# Fitting a minibinder to a WIYLD domain

The site on this WIYLD domain-containing protein, from the BOP clade of grasses, poses a mixed chemical problem. Methionine, proline and aromatic side chains lie among glutamines and charged groups, most of them acidic. A binder has to cover the greasy patches while leaving their polar neighbours with partners or access to water.

The target sequence: MPRQRPKKGERRIDAAIDHFTPMGYATADVRAVVKKLLQVVYGGNDGWPFLEEDSYRVVQEALFEKQEQEDHQQQPHPHPQSHDAMKEV

The starting binder, of 92 residues: PGRAELERLLAGYSPEKAAEARRRVEALLAGLSPEERERILIIIVRFVRSASPETSEEKRRRMVLDTARRAGFSDEIGEELNRTIQFLIENQ

Predicted structure:
């Protein structure tokens, strides 16, 4: 079914998601990385051509950096086996 | 659709380089499940298409290895995946 032409940002984010989700990336992670890059690095939606350059290279690199940060902050066993009461005030 | 994307990528290579790439890819896919093969094929295509002189070979290797681990592959498969991706980049 043909869609109405979406707002400029909506079509571009869908394309980015379609690029990365087949590799196993979550839609939420792609959205978060794209939002952060546009807001923090490029100062707004004028940054889209930079995100799209080189087949989304900058987005791929940001996803890598996000994964590394999460790996450094997480343990292989994030919940130790403890029999202590967990809901103490 | 991973195979179709790989063949589209390889259409830009000389027939000799495309044949060598296929041999490397088939060796990498040996012993993998259909779901694993599909994910490997997509990862290859995406990394080759995103290649840039601005990303060092060493950083790209780290990215490939980290992506492979996230996708559930051993470090051995990740290293071979990186070697295959690097072959494709060098012979574009």
């Amino acid at each position: 079914m043909p869609r109405q032409r979406p707002k400029k940002g909506e079509r571009r984010i869908d394309a980015a998601i379609d690029h990365f989700t087949p590799m196993g990336y979550a839609t939420a992670d792609v959205r978060a990385v794209v939002k952060k890059l546009l807001q923090v690095v490029y100062g707004g939606n004028d940054g889209w051509p930079f995100l799209e350059e080189d087949s989304y290279r900058v987005v791929q690199e940001a996803l890598f950096e996000k994964q590394e940060q999460e790996d450094h902050q997480q343990q292989p066993h994030p919940h130790p086996q403890s029999h202590d009461a967990m809901k103490e005030v | 659709p991973g195979r179709a994307e790989l063949e589209r990528l390889l259409a830009g290579y000389s027939p000799e380089k495309a044949a060598e790439a296929r041999r490397r890819v088939e060796a990498l896919l040996a012993g993998l499940s259909p779901e694993e093969r599909e994910r490997i094929l997509i990862i290859i295509v995406r990394f080759v298409r995103s290649a840039s002189p601005e990303t060092s070979e060493e950083k790209r290797r780290r990215m490939v290895l980290d992506t492979a681990r996230r996708a559930g592959f051993s470090d051995e498969i990740g290293e071979e995946l990186n070697r295959t991706i690097q072959f494709l980049i060098e012979n574009q």

All structures and binding effects here are computed, not measured. Each step makes three mutations in the running best binder and is compared with it.

At the start, binder helix 3 lies against target H19, P22 and M23, and the following loop meets target R57 and E61. Helix 4 covers target F64 and Y25, forming salt bridges to the acids around them.

## Step 1: S52T, K59M, R70K

This variant's engagement with the target likely fades sharply. No reliable bound structure emerges, so only the old contacts offer clues. Binder S52 rests on target R57, K59 pairs with target E65, and R70 reaches target D29 and Q67. Methionine cannot form a salt bridge, and lysine offers fewer hydrogen bonds than arginine, so both changes may hurt.

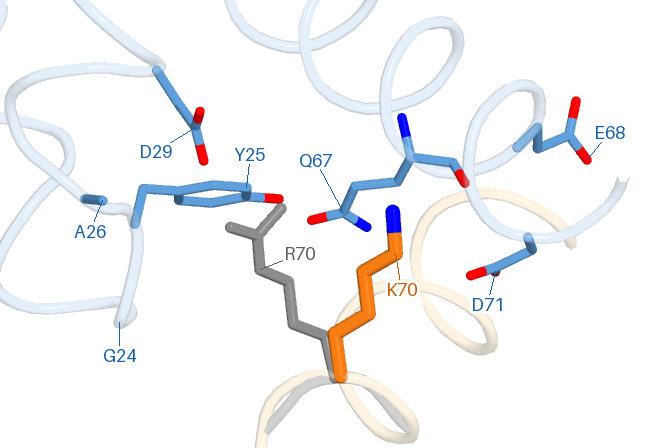
R70K near target Y25, D29 and Q67, with the variant laid onto the earlier pose, the old side chain gray, the new one orange and target residues blue. The close-ups each come from a single predicted structure, whose polar contacts are dashed; the discussion ignores those that don't recur across predictions.

## Step 2: V25T, R39Q, D66S

If these mutations are introduced, binding is predicted to improve greatly. Binder R39 has no steady contact, whereas Q39 hydrogen-bonds to the backbone of target P22. S66 keeps the aspartate's contact with target F64 but removes a negative charge from an acidic neighbourhood. Either could help, and an indirect effect of position 25, which has no steady contact, remains possible. All three are carried forward.

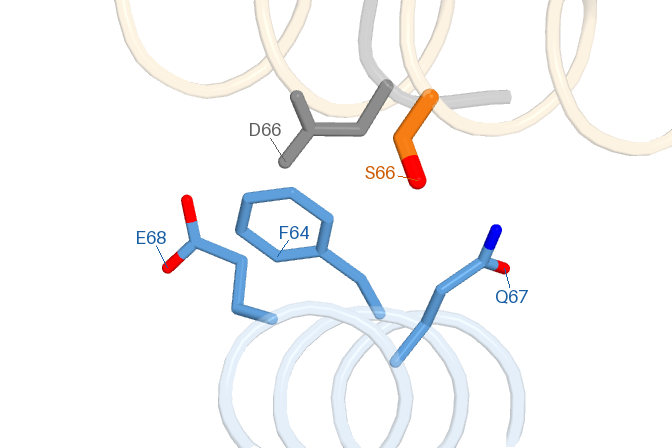
D66S beside target F64, Q67 and E68.

## Step 3: I43L, R46G, F47I

Here's what this trio does in the model: it lowers affinity. Binder R46 hydrogen-bonds to target H19 and lies against M23, and glycine gives up nearly all of that. L43 still meets target M23, but I47 moves from M23 and Q60 to F64 as the binder shifts. Emptying position 46 is a plausible cause, especially as glycine also destabilizes helices.

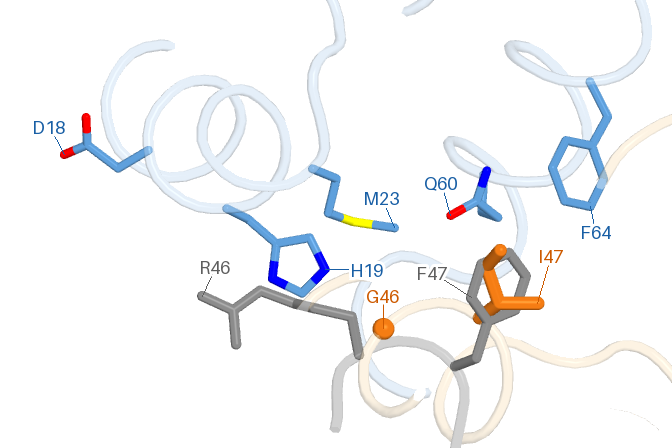
R46G and F47I with target H19, M23, Q60 and F64.

## Step 4: Q39R, R46H, S66D

This variant's predicted binding is on par with that of the running best. The two reversions remove the hydrogen bond to target P22 and put a negative charge near target D71. Binder H46, however, hydrogen-bonds to target H19 and Q60 while nestling against F20 and M23. The tie suggests that a gain at 46 offsets losses elsewhere. Nothing is carried forward.

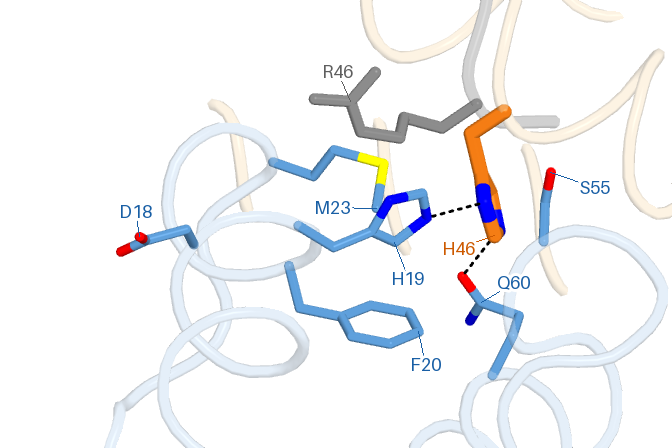
R46H among target H19, F20, M23 and Q60.

## Step 5: R46H, R70Y, A71T

The binder with these mutations should bind more avidly than the running best. H46 repeats its contacts, its compact polar ring apparently suiting this partly greasy spot. Binder Y70 trades arginine's hydrogen bond to target Q67 for bonds to D29 and the A26 backbone, and binder T71 settles against target G24. The bond to target P22 and the bridge to E65 lapse, yet this becomes the running best.

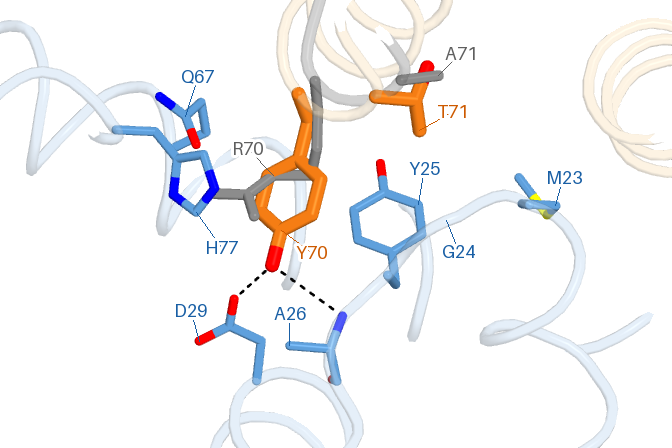
R70Y and A71T near target G24, Y25, A26 and D29.

## Step 6: S52Q, K59S, S66M

In the prediction, this variant performs far worse than the running best. Its position on the target is unresolved. Binder K59 only grazes the target beforehand, so a lost salt bridge is no explanation. Larger side chains at 52 and 66 might crowd target R57 and F64, but that is conjecture.

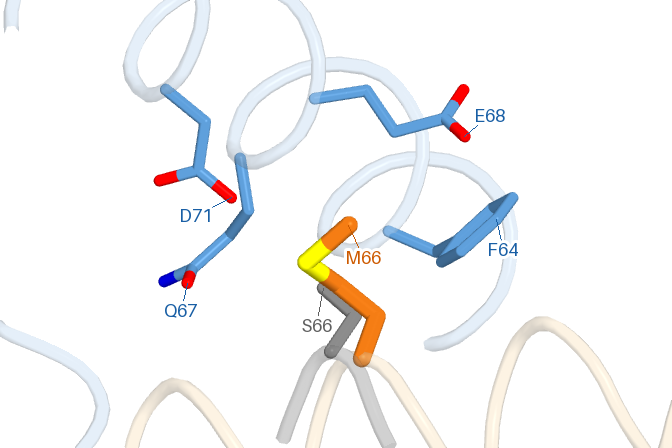
S66M with target F64, Q67, E68 and D71.

## Step 7: F47R, E54N, S66G

Engagement likely drops steeply with these mutations. The model cannot place the binder with any certainty. Arginine puts a charge where binder F47 lies against target Q60, asparagine cannot keep E54's salt bridge to target R57, and glycine may loosen helix 4 over target F64. Any of these could contribute.

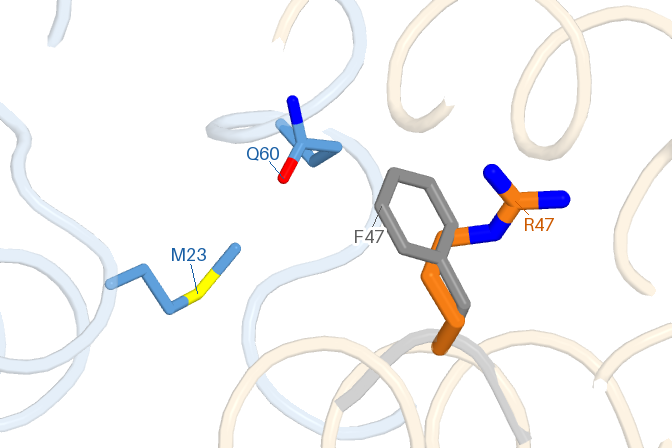
F47R near target M23 and Q60, with the variant laid onto the earlier pose.

## Step 8: Y70R, F73Y, G78A

With these mutations, binding is expected to improve. Binder R70 gives up tyrosine's bond to the target A26 backbone but pairs with D29 and hydrogen-bonds to Q67. The bond from binder Q39 to target P22 returns, as does the bridge from binder K59 to target E65. Y73 and A78 make no steady contact, though alanine may stabilize helix 5. Credit cannot be divided, and all three are kept.

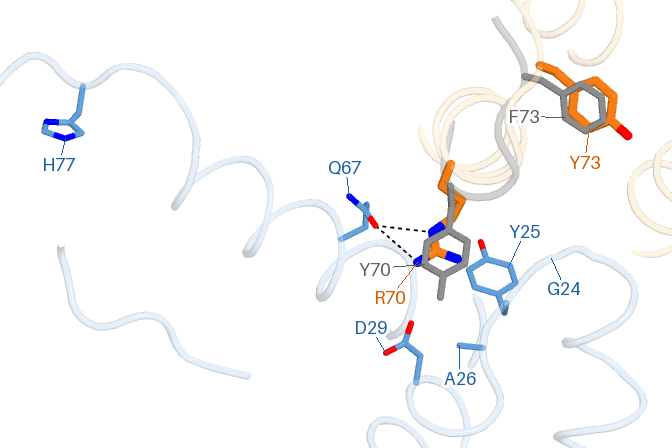
Y70R and F73Y, with target Y25, A26, D29 and Q67.

## Step 9: Q39R, S66H, T84I

These changes lower the computed affinity. Binder R39 touches target M23 but loses glutamine's bond to the P22 backbone. H66 adds contact with target Q67 just as binder R70 loses its hydrogen bond there, which may reflect competition for space. Position 84 stays out of steady contact.

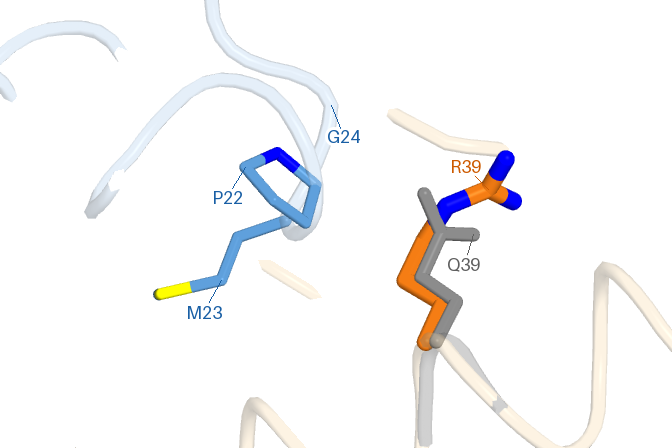
Q39R beside target P22, M23 and G24, with the old binder laid onto the new pose.

## Step 10: R49F, T55I, R62I

Modelled binding for this variant is much weaker than for the running best. Binder position 49 only brushes the target either way. Binder I55 touches target R57 and E61 but lacks the hydroxyl that bonds to E61, while I62 keeps target F64 and loses the bridge to E68. Greasy contact seems a poor substitute for pairing these acids.

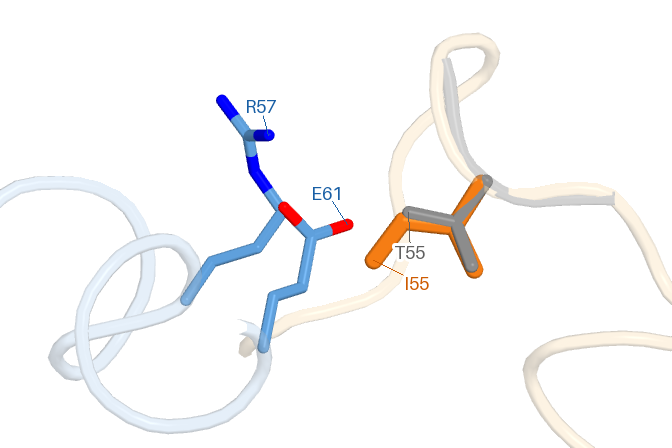
T55I near target R57 and E61, with the old binder laid onto the new pose.

## Step 11: Q39E, R62M, S66K

This binder should hold the target less avidly than the running best. Binder E39 cannot donate a hydrogen bond to the target P22 backbone, and M62 keeps target F64 but drops E68. Binder K66 forms new bridges to target E68 and D71, yet these apparently do not make up for the losses.

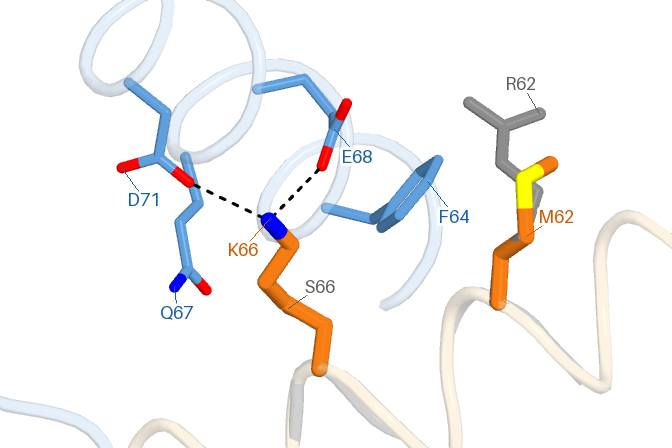
S66K and R62M by target F64, E68 and D71, with the old binder laid onto the new pose.

## Step 12: E54D, M63A, R70I

Against the target, this variant is predicted to fare worse. Binder D54 keeps its charge but, one carbon shorter, loses target R57. Binder M63 spans target Q60, E61 and F64, whereas alanine reaches only F64. I70 touches target Y25 and Q67 without arginine's polar bonds. Each mutation removes something, so no single cause stands out.

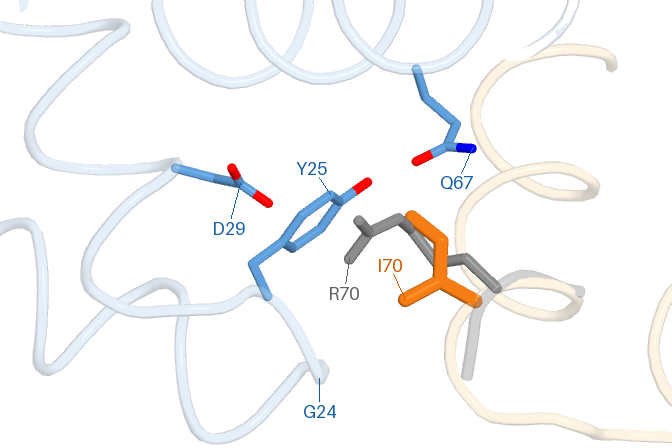
R70I with target Y25, D29 and Q67.

## Step 13: S52E, E54D, T55Y

This variant's hold on the target likely weakens a great deal. Binder E52 takes over the bridge to target R57 that position 54 loses, but sits near the like charge of target D54. Binder Y55 scarcely meets target E61, losing threonine's hydrogen bond, and the bridge to target E65 also goes. The loop seems to need a particular geometry as well as charge.

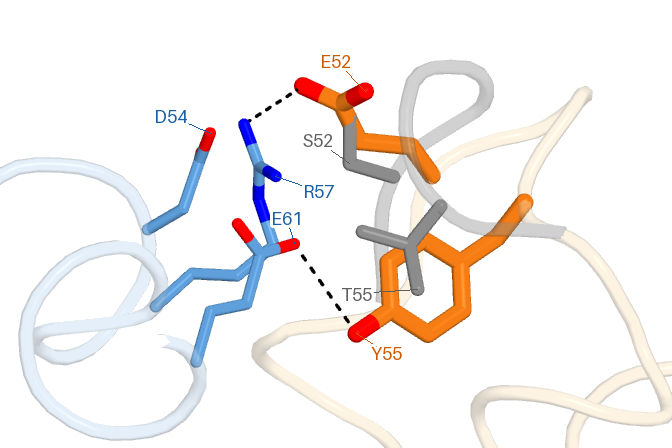
S52E and T55Y near target D54, R57 and E61.

## Step 14: Q39K, R49T, R62L

If these mutations are made, binding is expected to weaken. Binder T49 gains a hydrogen bond to target S55. However, K39 loses the bond to target P22, and L62 retains target F64 without the bridge to E68. The paired losses echo step 11 and may outweigh the gain.

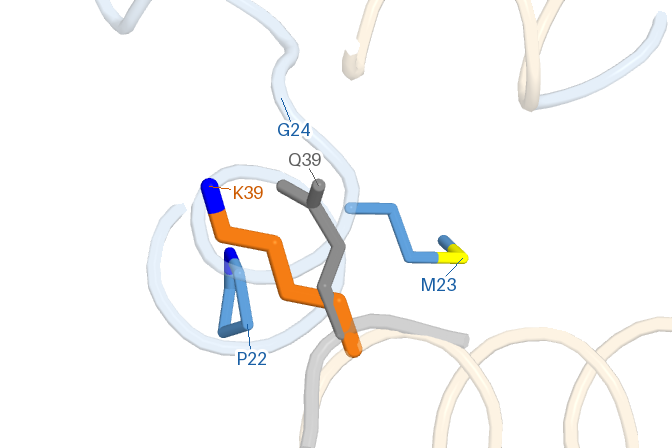
Q39K beside target P22, M23 and G24.

## Step 15: I42L, T55K, R62K

In the model, this combination lowers affinity sharply. Binder L42 still rests on target P22. K55 bridges to target E61 but brings a positive charge close to target R57. K62 keeps arginine's charge yet misses target E68, suggesting that reach or the shape of the charged group matters.

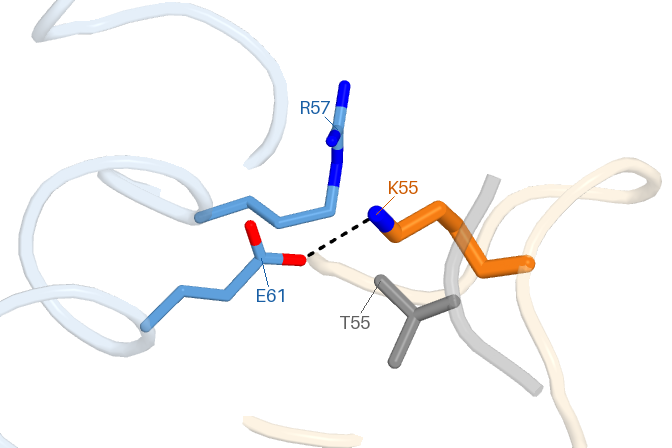
T55K with target R57 and E61.

## Step 16: I43Y, E54R, M63D

Predicted binding here is far weaker than that of the running best. No dependable complex is found. Binder R54 would face its former partner, target R57, with a like charge, and D63 would put an acid beside target E61 and F64. Tyrosine also adds bulk where binder I43 meets target M23. These clashes are inferred from the old contacts.

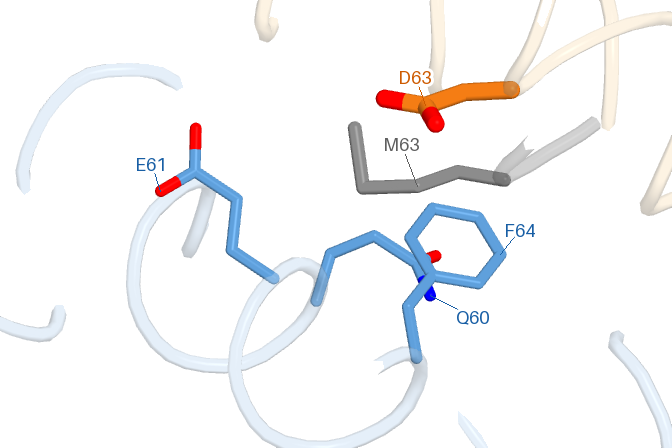
M63D with target Q60, E61 and F64.

## Step 17: I43Y, F47Y, S52E

This binder should bind far less avidly than the running best. The tyrosines look productive: Y43 adds a hydrogen bond to the target P22 backbone, and Y47 touches target M23 as well as Q60. But binder E52 approaches the like charge of target E61, and binder Q39, I42 and H46 each lose a packing contact. Bulk and repulsion may both contribute, though the contacts do not fully explain so large a drop.

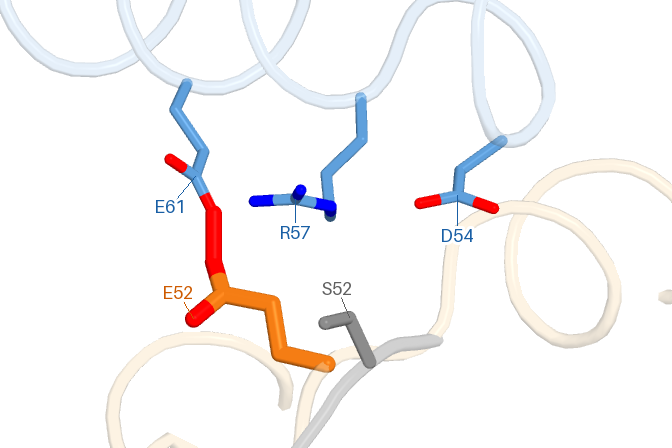
S52E near target D54, R57 and E61.

## Step 18: H46G, K59Q, R70E

This variant performs far worse in the prediction. Its binding arrangement is uncertain. Glycine removes the ring that meets target H19, F20, M23 and Q60, glutamine cannot form a salt bridge to target E65, and binder E70 would face target D29 with a like charge. Three separate anchors are probably compromised at once.

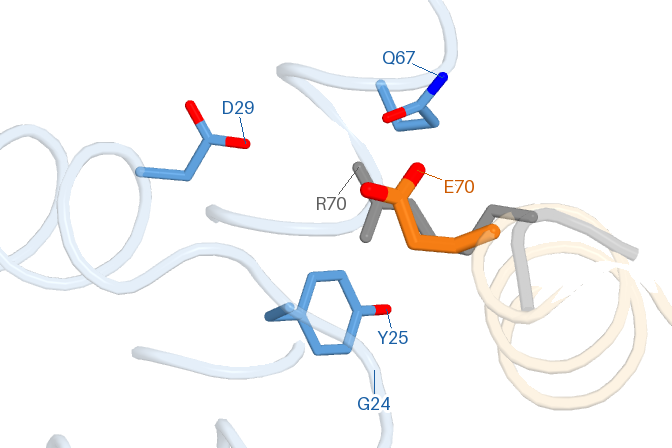
R70E with target Y25, D29 and Q67.

## The overall best design

The best design comes from step 8 and carries V25T, R39Q, R46H, D66S, A71T, F73Y and G78A. It is predicted to bind far better than the start, with a confidently modelled interface.

Its sequence: PGRAELERLLAGYSPEKAAEARRRTEALLAGLSPEEREQILIIIVHFVRSASPETSEEKRRRMVLSTARRTGYSDEIAEELNRTIQFLIENQ

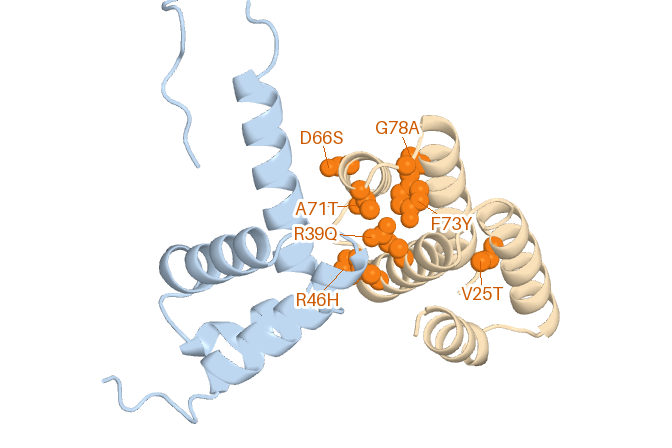
The final complex, with the target pale blue, the binder pale orange and side chains that differ from the start as orange spheres.

## What this target wants from a binder

Mutations always come in threes here, so preferences at single positions are inferences. On binder helix 3, the predictions favor nonpolar I42, I43 and F47 against target P22, M23 and Q60. They also favor glutamine at 39, bonding to the target P22 backbone, and histidine at 46, combining packing with bonds to target H19 and Q60.

In the binder's loop, they favor small S52, an E54 long enough to reach target R57, and the hydroxyl of T55 for target E61.

On helix 4, they favor covering target F64 with K59, R62, M63 and small, neutral S66, with the two bases also pairing with target E65 and E68. Binder R70 serves target Y25, D29 and Q67, though tyrosine is also workable, and binder T71 bonds to the target M23 backbone.

The predictions argue against glycine in the contact helices, bulkier residues at 52 and 55, like charges facing each other, and trading polar partners for grease. A new salt bridge or hydrogen bond is no guarantee of better predicted binding when established contacts are lost along the way.